# Side-chain replacements in a minibinder against a DUF2147 protein

The binder covers a surface of helix, strand and loop on a DUF2147 domain-containing protein from Gammaproteobacteria. All structures and binding outcomes described here are computed, not measured.

Target sequence: MKNLLVPFLILFSSWSYGQEYIGQWTVDRIAASAISNMSEDEANKFLSLAISYEDGKATVGTDTCSEVSYQTEMFNERDLHSYHRVFFSDLGIENLESVENIEIFCGGKPWRVFGSFVIQAGTKIFLSYSGYIYELAKKNT

Starting 68-residue binder: IIEKIIEIVKQYIEVQKELFEEEARLIQLAKEGNKEEGEEAVAKIKALRKQSVTLVRQYDENMKILLA

A model of the two together, with the target as the first chain:
């Protein structure tokens, strides 16, 4: 009873990854593509867009949500391929066993903007939008 | 337990059929330039892909019980 709870709690906290997606970003490159509603030219228009993910608030370009929530789910490679149609090798993350799949809600409803589907792969942050996967770069501030 | 696994497989097959149909629809909508219905198709495809993730996990969970 007495000592078993402490080791159990420590083990559970070792499963937690930080919220590495929190911060200021720019859209750096297209990492992968699949079936899409956008042409390549349309997809390229999101490059260099500024993005901010904060506790309770998010901004994507000129779109702002002041009541944001993040729903996170751990994905292995099969989950990633089933949901985003990419393998770890497509994103250069073969060293990982899993990623965090993050869906962004505004006012309790799905936020239907660019940047509302996030993949956190260690310190690398990707976005999934309309069949394209973008990699984000940390903004120098 | 075997009956649950069979039902999961049936549901998975139905989801894959719907995905094939909706992906074909998206290709056609993109060719027509119908952006509004194309975005609805993209959203439906993503929902169906999420359902596929859930069904595969349920299959794995029930198979572990069967083989235990």

The binder's first helix meets the target loop around Ile35 and Asn37. Its second helix runs from that loop across target Tyr83 to Glu73, Arg78 and Asp79. Each mutant is built on and compared with the baseline, the best design so far.

## K35E and R49I

For the K35E/R49I mutant, predicted binding strength shrinks, and no reliable pose emerges. In the second helix, binder Lys35 hydrogen-bonds to target Asn37 and pairs with Glu42, which a glutamate would probably repel. Isoleucine at 49 removes a positive charge near target Arg85, but may not reproduce arginine's packing there and on Tyr83.

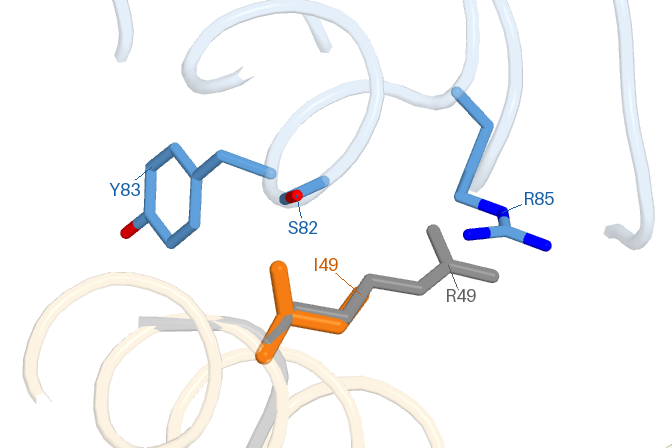
R49I overlaid on the baseline pose near target Ser82, Tyr83 and Arg85, with the old side chain gray, the new one orange and target residues blue. In every panel, a dashed line is a polar contact in that particular model; a bond that most other predictions lack is treated as absent in the text.

## R49F and V53S

Grafting R49F and V53S onto the baseline loosens its predicted grip and leaves its placement uncertain. Phenylalanine is more rigid than the arginine it replaces, while serine offers less nonpolar surface than binder Val53, which rests on target Asp79 and Ser82. Either could weaken the packing.

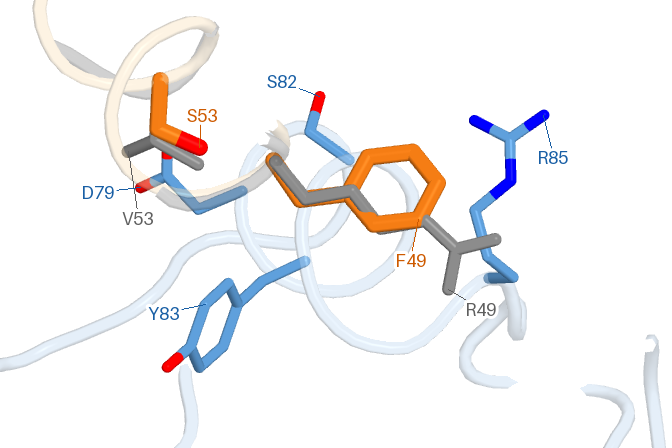
R49F and V53S overlaid on the baseline pose near target Asp79, Ser82, Tyr83 and Arg85.

## A43V and R49I

Between the baseline and the A43V/R49I mutant, the better predicted binder is the baseline. The mutant has no dependable pose. Binder Ala43 only grazes target Arg112, so suspicion falls on the recurring loss of binder Arg49, although that replacement is not tested alone.

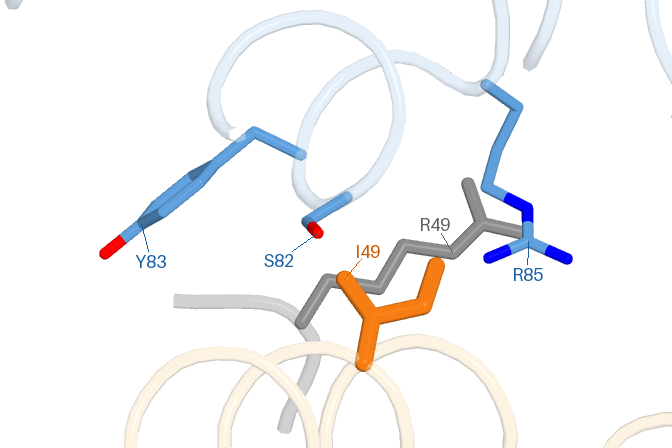
R49I near target Ser82, Tyr83 and Arg85.

## K46Q and R57H

With K46Q and R57H, predicted binding strength stays about the same. Binder Gln46 retains lysine's packing on target Tyr83 and Phe117 but loses the hydrogen bond to Ser128. Binder His57 trades arginine's salt bridges with target Glu73 and Asp79 for hydrogen bonds and packing, which may compensate, and drops the bond to the Met74 backbone. The baseline is retained.

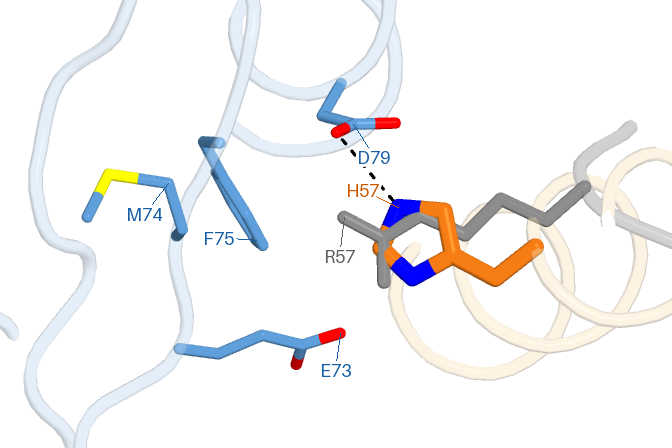
R57H near target Glu73, Met74, Phe75 and Asp79.

## E39K and V42L

Adding E39K and V42L weakens the modelled hold on the target, with no clear docking position. Binder Glu39 hydrogen-bonds to target Asn37, and lysine cannot accept such a bond. Binder Val42 brushes target Asn37 and Ser130, where a longer leucine may fit poorly.

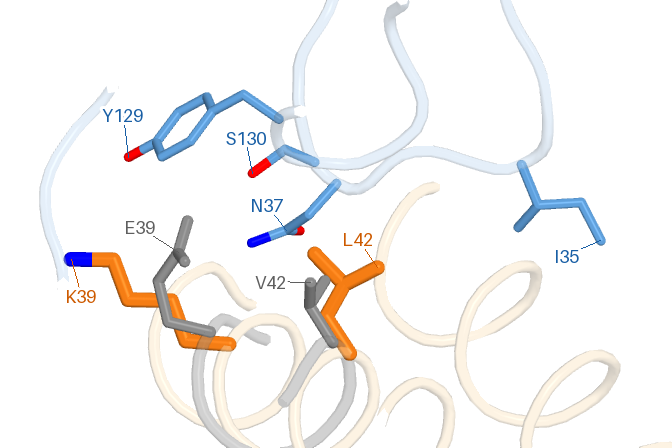
V42L and E39K near target Ile35, Asn37, Tyr129 and Ser130.

## S52A and R57H

Of the baseline and the S52A/R57H mutant, the baseline is predicted to bind better. The mutant's pose is unresolved. Binder Ser52 has no steady target contact, and His57 is tolerated alongside K46Q, so the contacts do not explain this result.

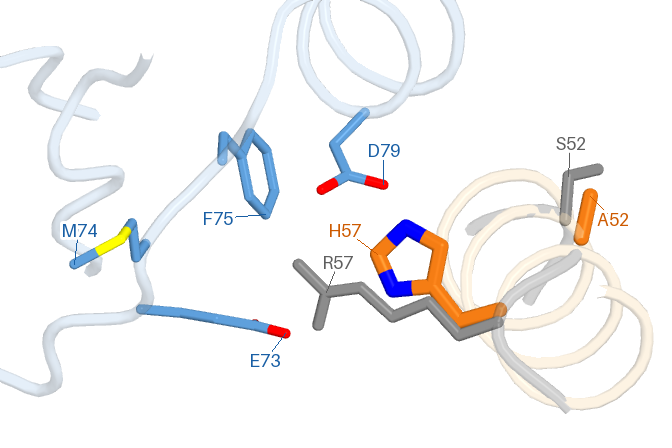
R57H and S52A overlaid on the baseline pose near target Glu73, Met74, Phe75 and Asp79.

## K35R and R57M

For K35R with R57M, computed binding strength falls, and the complex is poorly defined. Arginine preserves the charge that binder Lys35 presents to target Glu42, though with a different shape. Methionine cannot replace binder Arg57's salt bridges with target Glu73 and Asp79, making it the likelier cause.

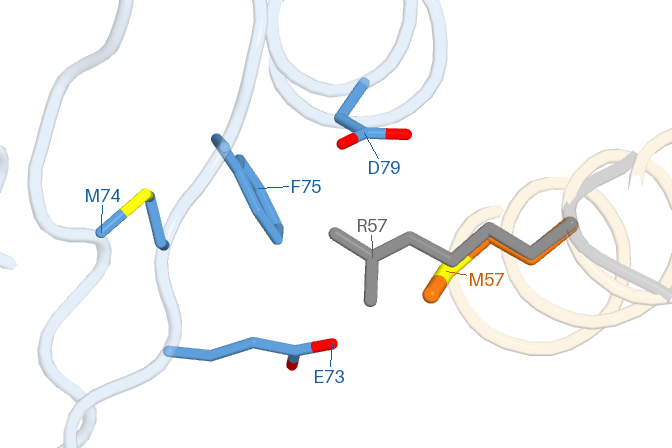
R57M overlaid on the baseline pose near target Glu73, Met74, Phe75 and Asp79.

## E23L and V42L

Introducing E23L and V42L loosens the predicted grip, again without a trustworthy pose. Binder Glu23, in the first helix, lies against target Ile35, a seemingly suitable neighbor for leucine. V42L recurs from another weaker mutant and may be responsible, but the effects cannot be separated.

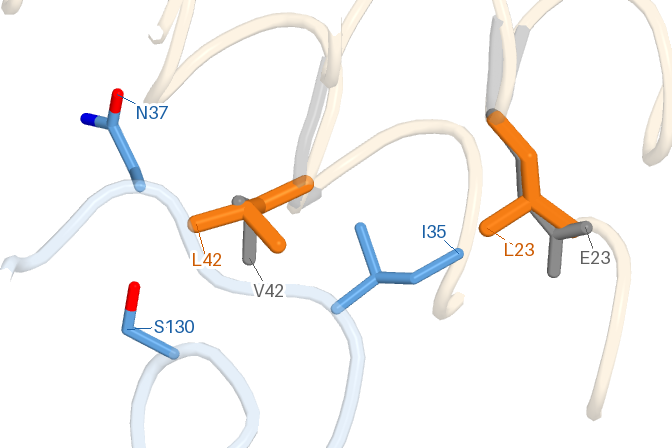
E23L and V42L overlaid on the baseline pose near target Ile35, Asn37 and Ser130.

## E39D and V56R

Comparing the baseline with the E39D/V56R mutant, the better predicted binder is the mutant. The shorter binder Asp39 keeps the hydrogen bond to target Asn37. Binder Arg56 packs against target Arg78, as valine does, and adds a hydrogen bond to Ser82 that may offset the neighboring positive charges. Both replacements enter the baseline.

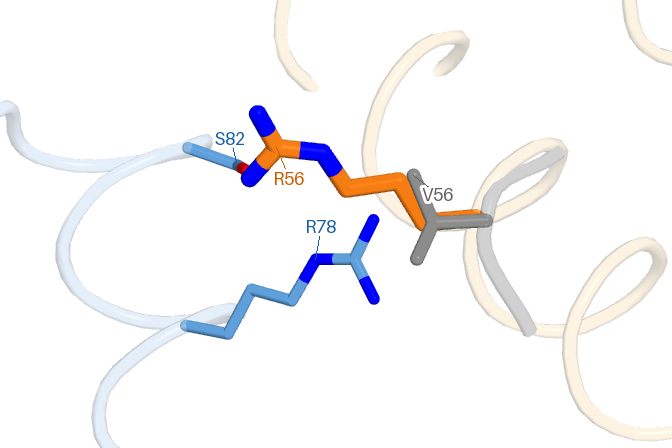
V56R near target Arg78 and Ser82.

## E23F and D60F

With E23F and D60F, predicted binding strength drops sharply, and no convincing pose is found. Phenylalanine at 60 cannot form binder Asp60's salt bridge with target Arg78, while at 23 it may crowd target Ile35. Both also remove negative charge from a binder facing target arginines.

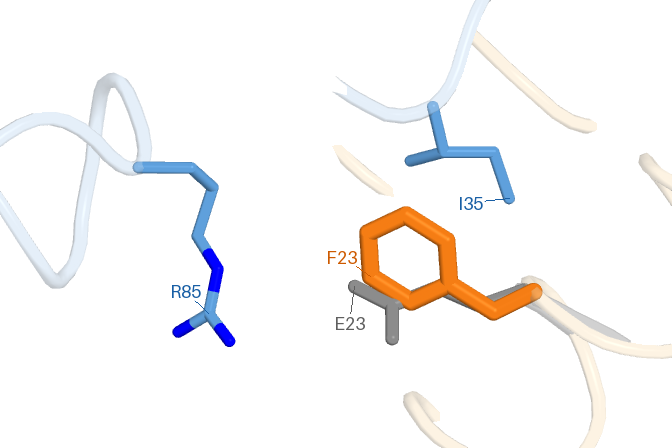
E23F overlaid on the baseline pose near target Ile35 and Arg85.

## R49Q and R57Y

Grafting R49Q and R57Y onto the baseline greatly loosens its predicted grip, leaving the pose in doubt. Glutamine is shorter than binder Arg49, which now lies along target Ser82, Tyr83 and Arg85. Tyrosine lacks the charge that binder Arg57 offers target Glu73 and Asp79. Both sites plausibly suffer.

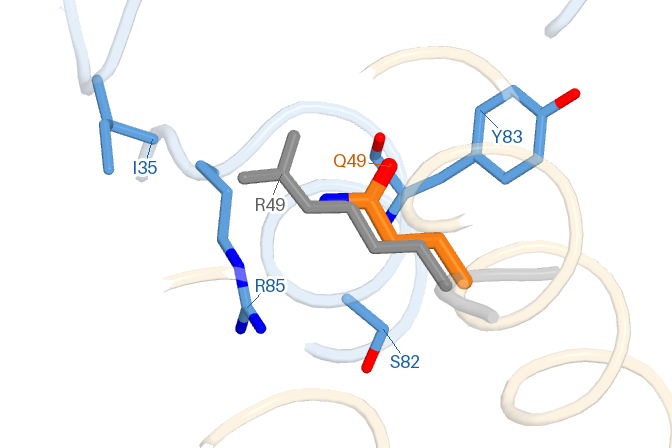
R49Q near target Ile35, Ser82, Tyr83 and Arg85.

## K46Y and V53I

Of the baseline and the K46Y/V53I mutant, the mutant is expected to bind better. Binder Tyr46 keeps lysine's packing on target Tyr83, gives up Phe117, and hydrogen-bonds to Ser128 and the Gly131 backbone. Binder Ile53 extends valine's contacts with target Asp79 and Ser82 to Phe75 and Tyr83.

Binder Arg49 also gains a hydrogen bond to the target Tyr83 backbone, and binder Arg56 a salt bridge with target Asp79, suggesting a closer overall fit. Both replacements are carried forward.

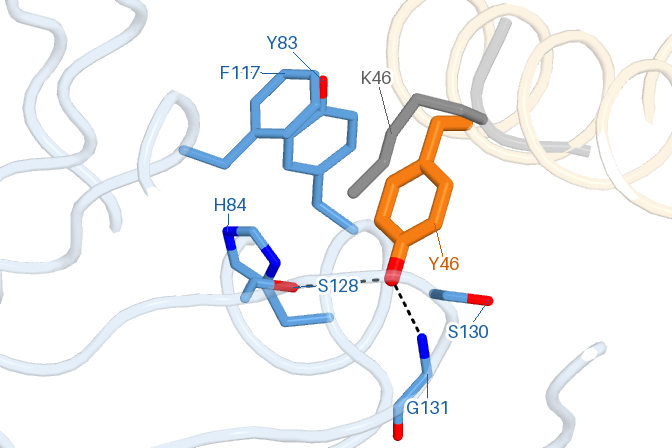
K46Y near target Tyr83, Phe117, Ser128 and Gly131.

## K50Q and R57Q

For the K50Q/R57Q mutant, modelled binding strength shrinks greatly, with no settled pose. Binder Lys50 forms salt bridges with target Glu73 and Glu103, and binder Arg57 with target Glu73 and Asp79. Neutral glutamines probably leave this acidic patch without adequate partners.

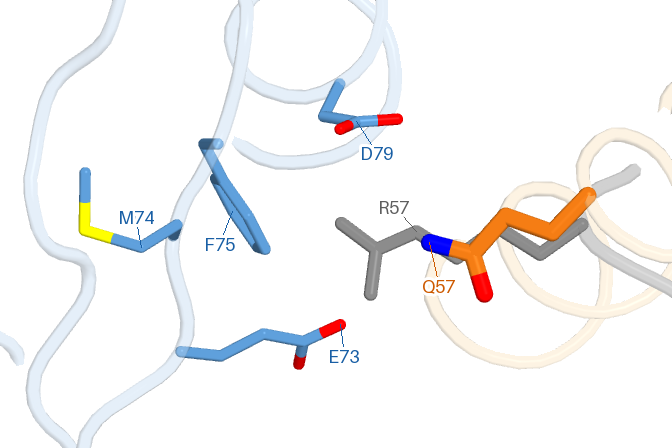
R57Q near target Glu73, Met74, Phe75 and Asp79.

## Y46Q and R57Y

Adding Y46Q and R57Y weakens the predicted hold considerably. Binder Gln46 only skims target Tyr83 and Phe117, without tyrosine's hydrogen bonds. Binder Tyr57 hydrogen-bonds to target Asp79 but loses the salt bridges and the link to Met74. Gln46 is tolerated earlier alongside His57, so the drop may reflect both the forfeited Tyr46 contacts and a poorer substitute at 57.

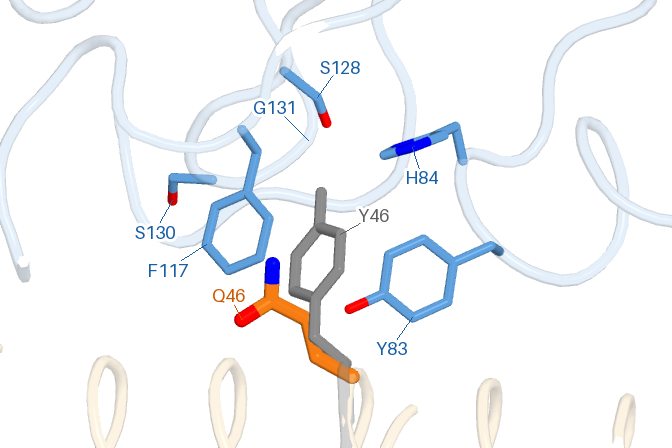
Y46Q near target Tyr83, Phe117, Ser128 and Gly131.

## Y46R and R49F

Between the baseline and the Y46R/R49F mutant, the baseline is by far the better predicted binder. The mutant cannot be placed reliably. Arginine at 46 removes the ring lying on target Tyr83 and the hydroxyl suited to Ser128 and Gly131. Phenylalanine at 49 has no side-chain donor for the target Tyr83 backbone. Both losses may contribute.

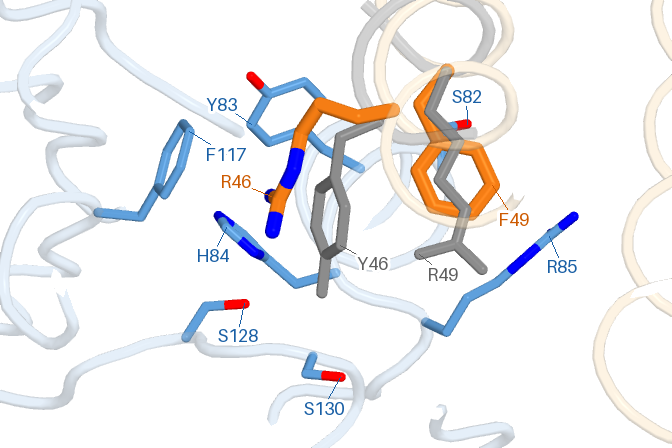
R49F and Y46R near target Ser82, Tyr83, Arg85, Phe117 and Ser128.

## A30V and E61T

With A30V and E61T, predicted binding strength grows substantially, and both replacements are kept. Binder Val30, in the first helix, lightly touches target Ser36 as well as Asn37, which alanine already grazes. Position 61 has no steady target contact before or after, and binder Lys50 loses its salt bridge with target Glu103. These contacts do not account for so large a gain.

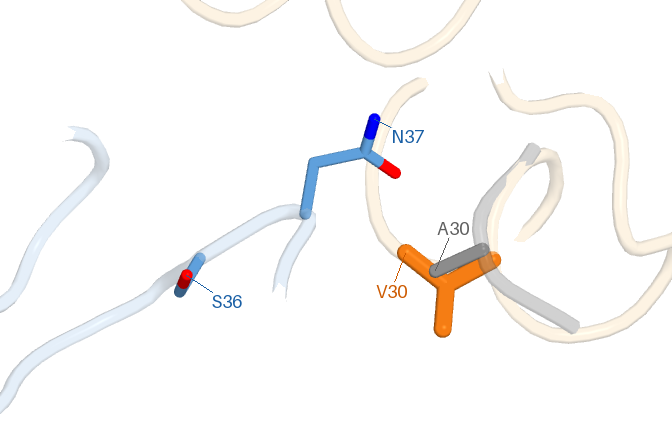
A30V near target Ser36 and Asn37.

## The resulting design

The best design carries A30V, E39D, K46Y, V53I, V56R and E61T. It is predicted to bind far better than the starting design, with a confidently modelled interface.

Final sequence: IIEKIIEIVKQYIEVQKELFEEEARLIQLVKEGNKEEGDEAVAKIYALRKQSITLRRQYDTNMKILLA

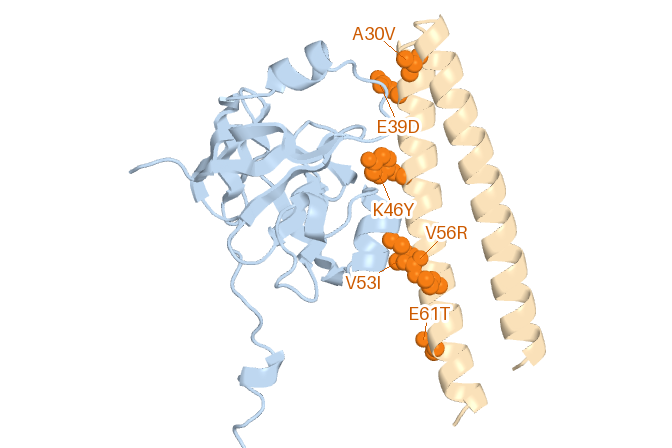
The final complex, with the target pale blue, the binder pale orange and side chains that differ from the start as orange spheres.

## What this target wants from a binder

Because replacements come in pairs, individual preferences remain inferences. At the center, the predictions favor binder Tyr46, packing on target Tyr83 and reaching the Gly131 backbone, and a nonpolar Ile53 against target Phe75 and Tyr83. They also favor binder Arg49, despite nearby target Arg85, apparently for its long reach and hydrogen bonding.

Around the target's Glu73, Arg78 and Asp79, the predictions favor positive binder side chains at 50, 56 and 57, with aspartate at 60 to pair with Arg78. Histidine at 57 is tolerated in only one combination.

At the other end, the favored binder has Lys35 for target Asn37 and Glu42, and Asp39 for Asn37. Its Glu23, Leu26 and Ile27 pack on target Ile35, with Glu23 also pairing with Arg85 in the final model. Binder Val30 and Thr61 are favored together, for unclear reasons.

The combinations to avoid, according to the predictions, include those that replace binder Arg49, reverse the charge at 35 or 39, enlarge Val42, put nonpolar residues at 23 or 60, or place methionine, glutamine or tyrosine at 57.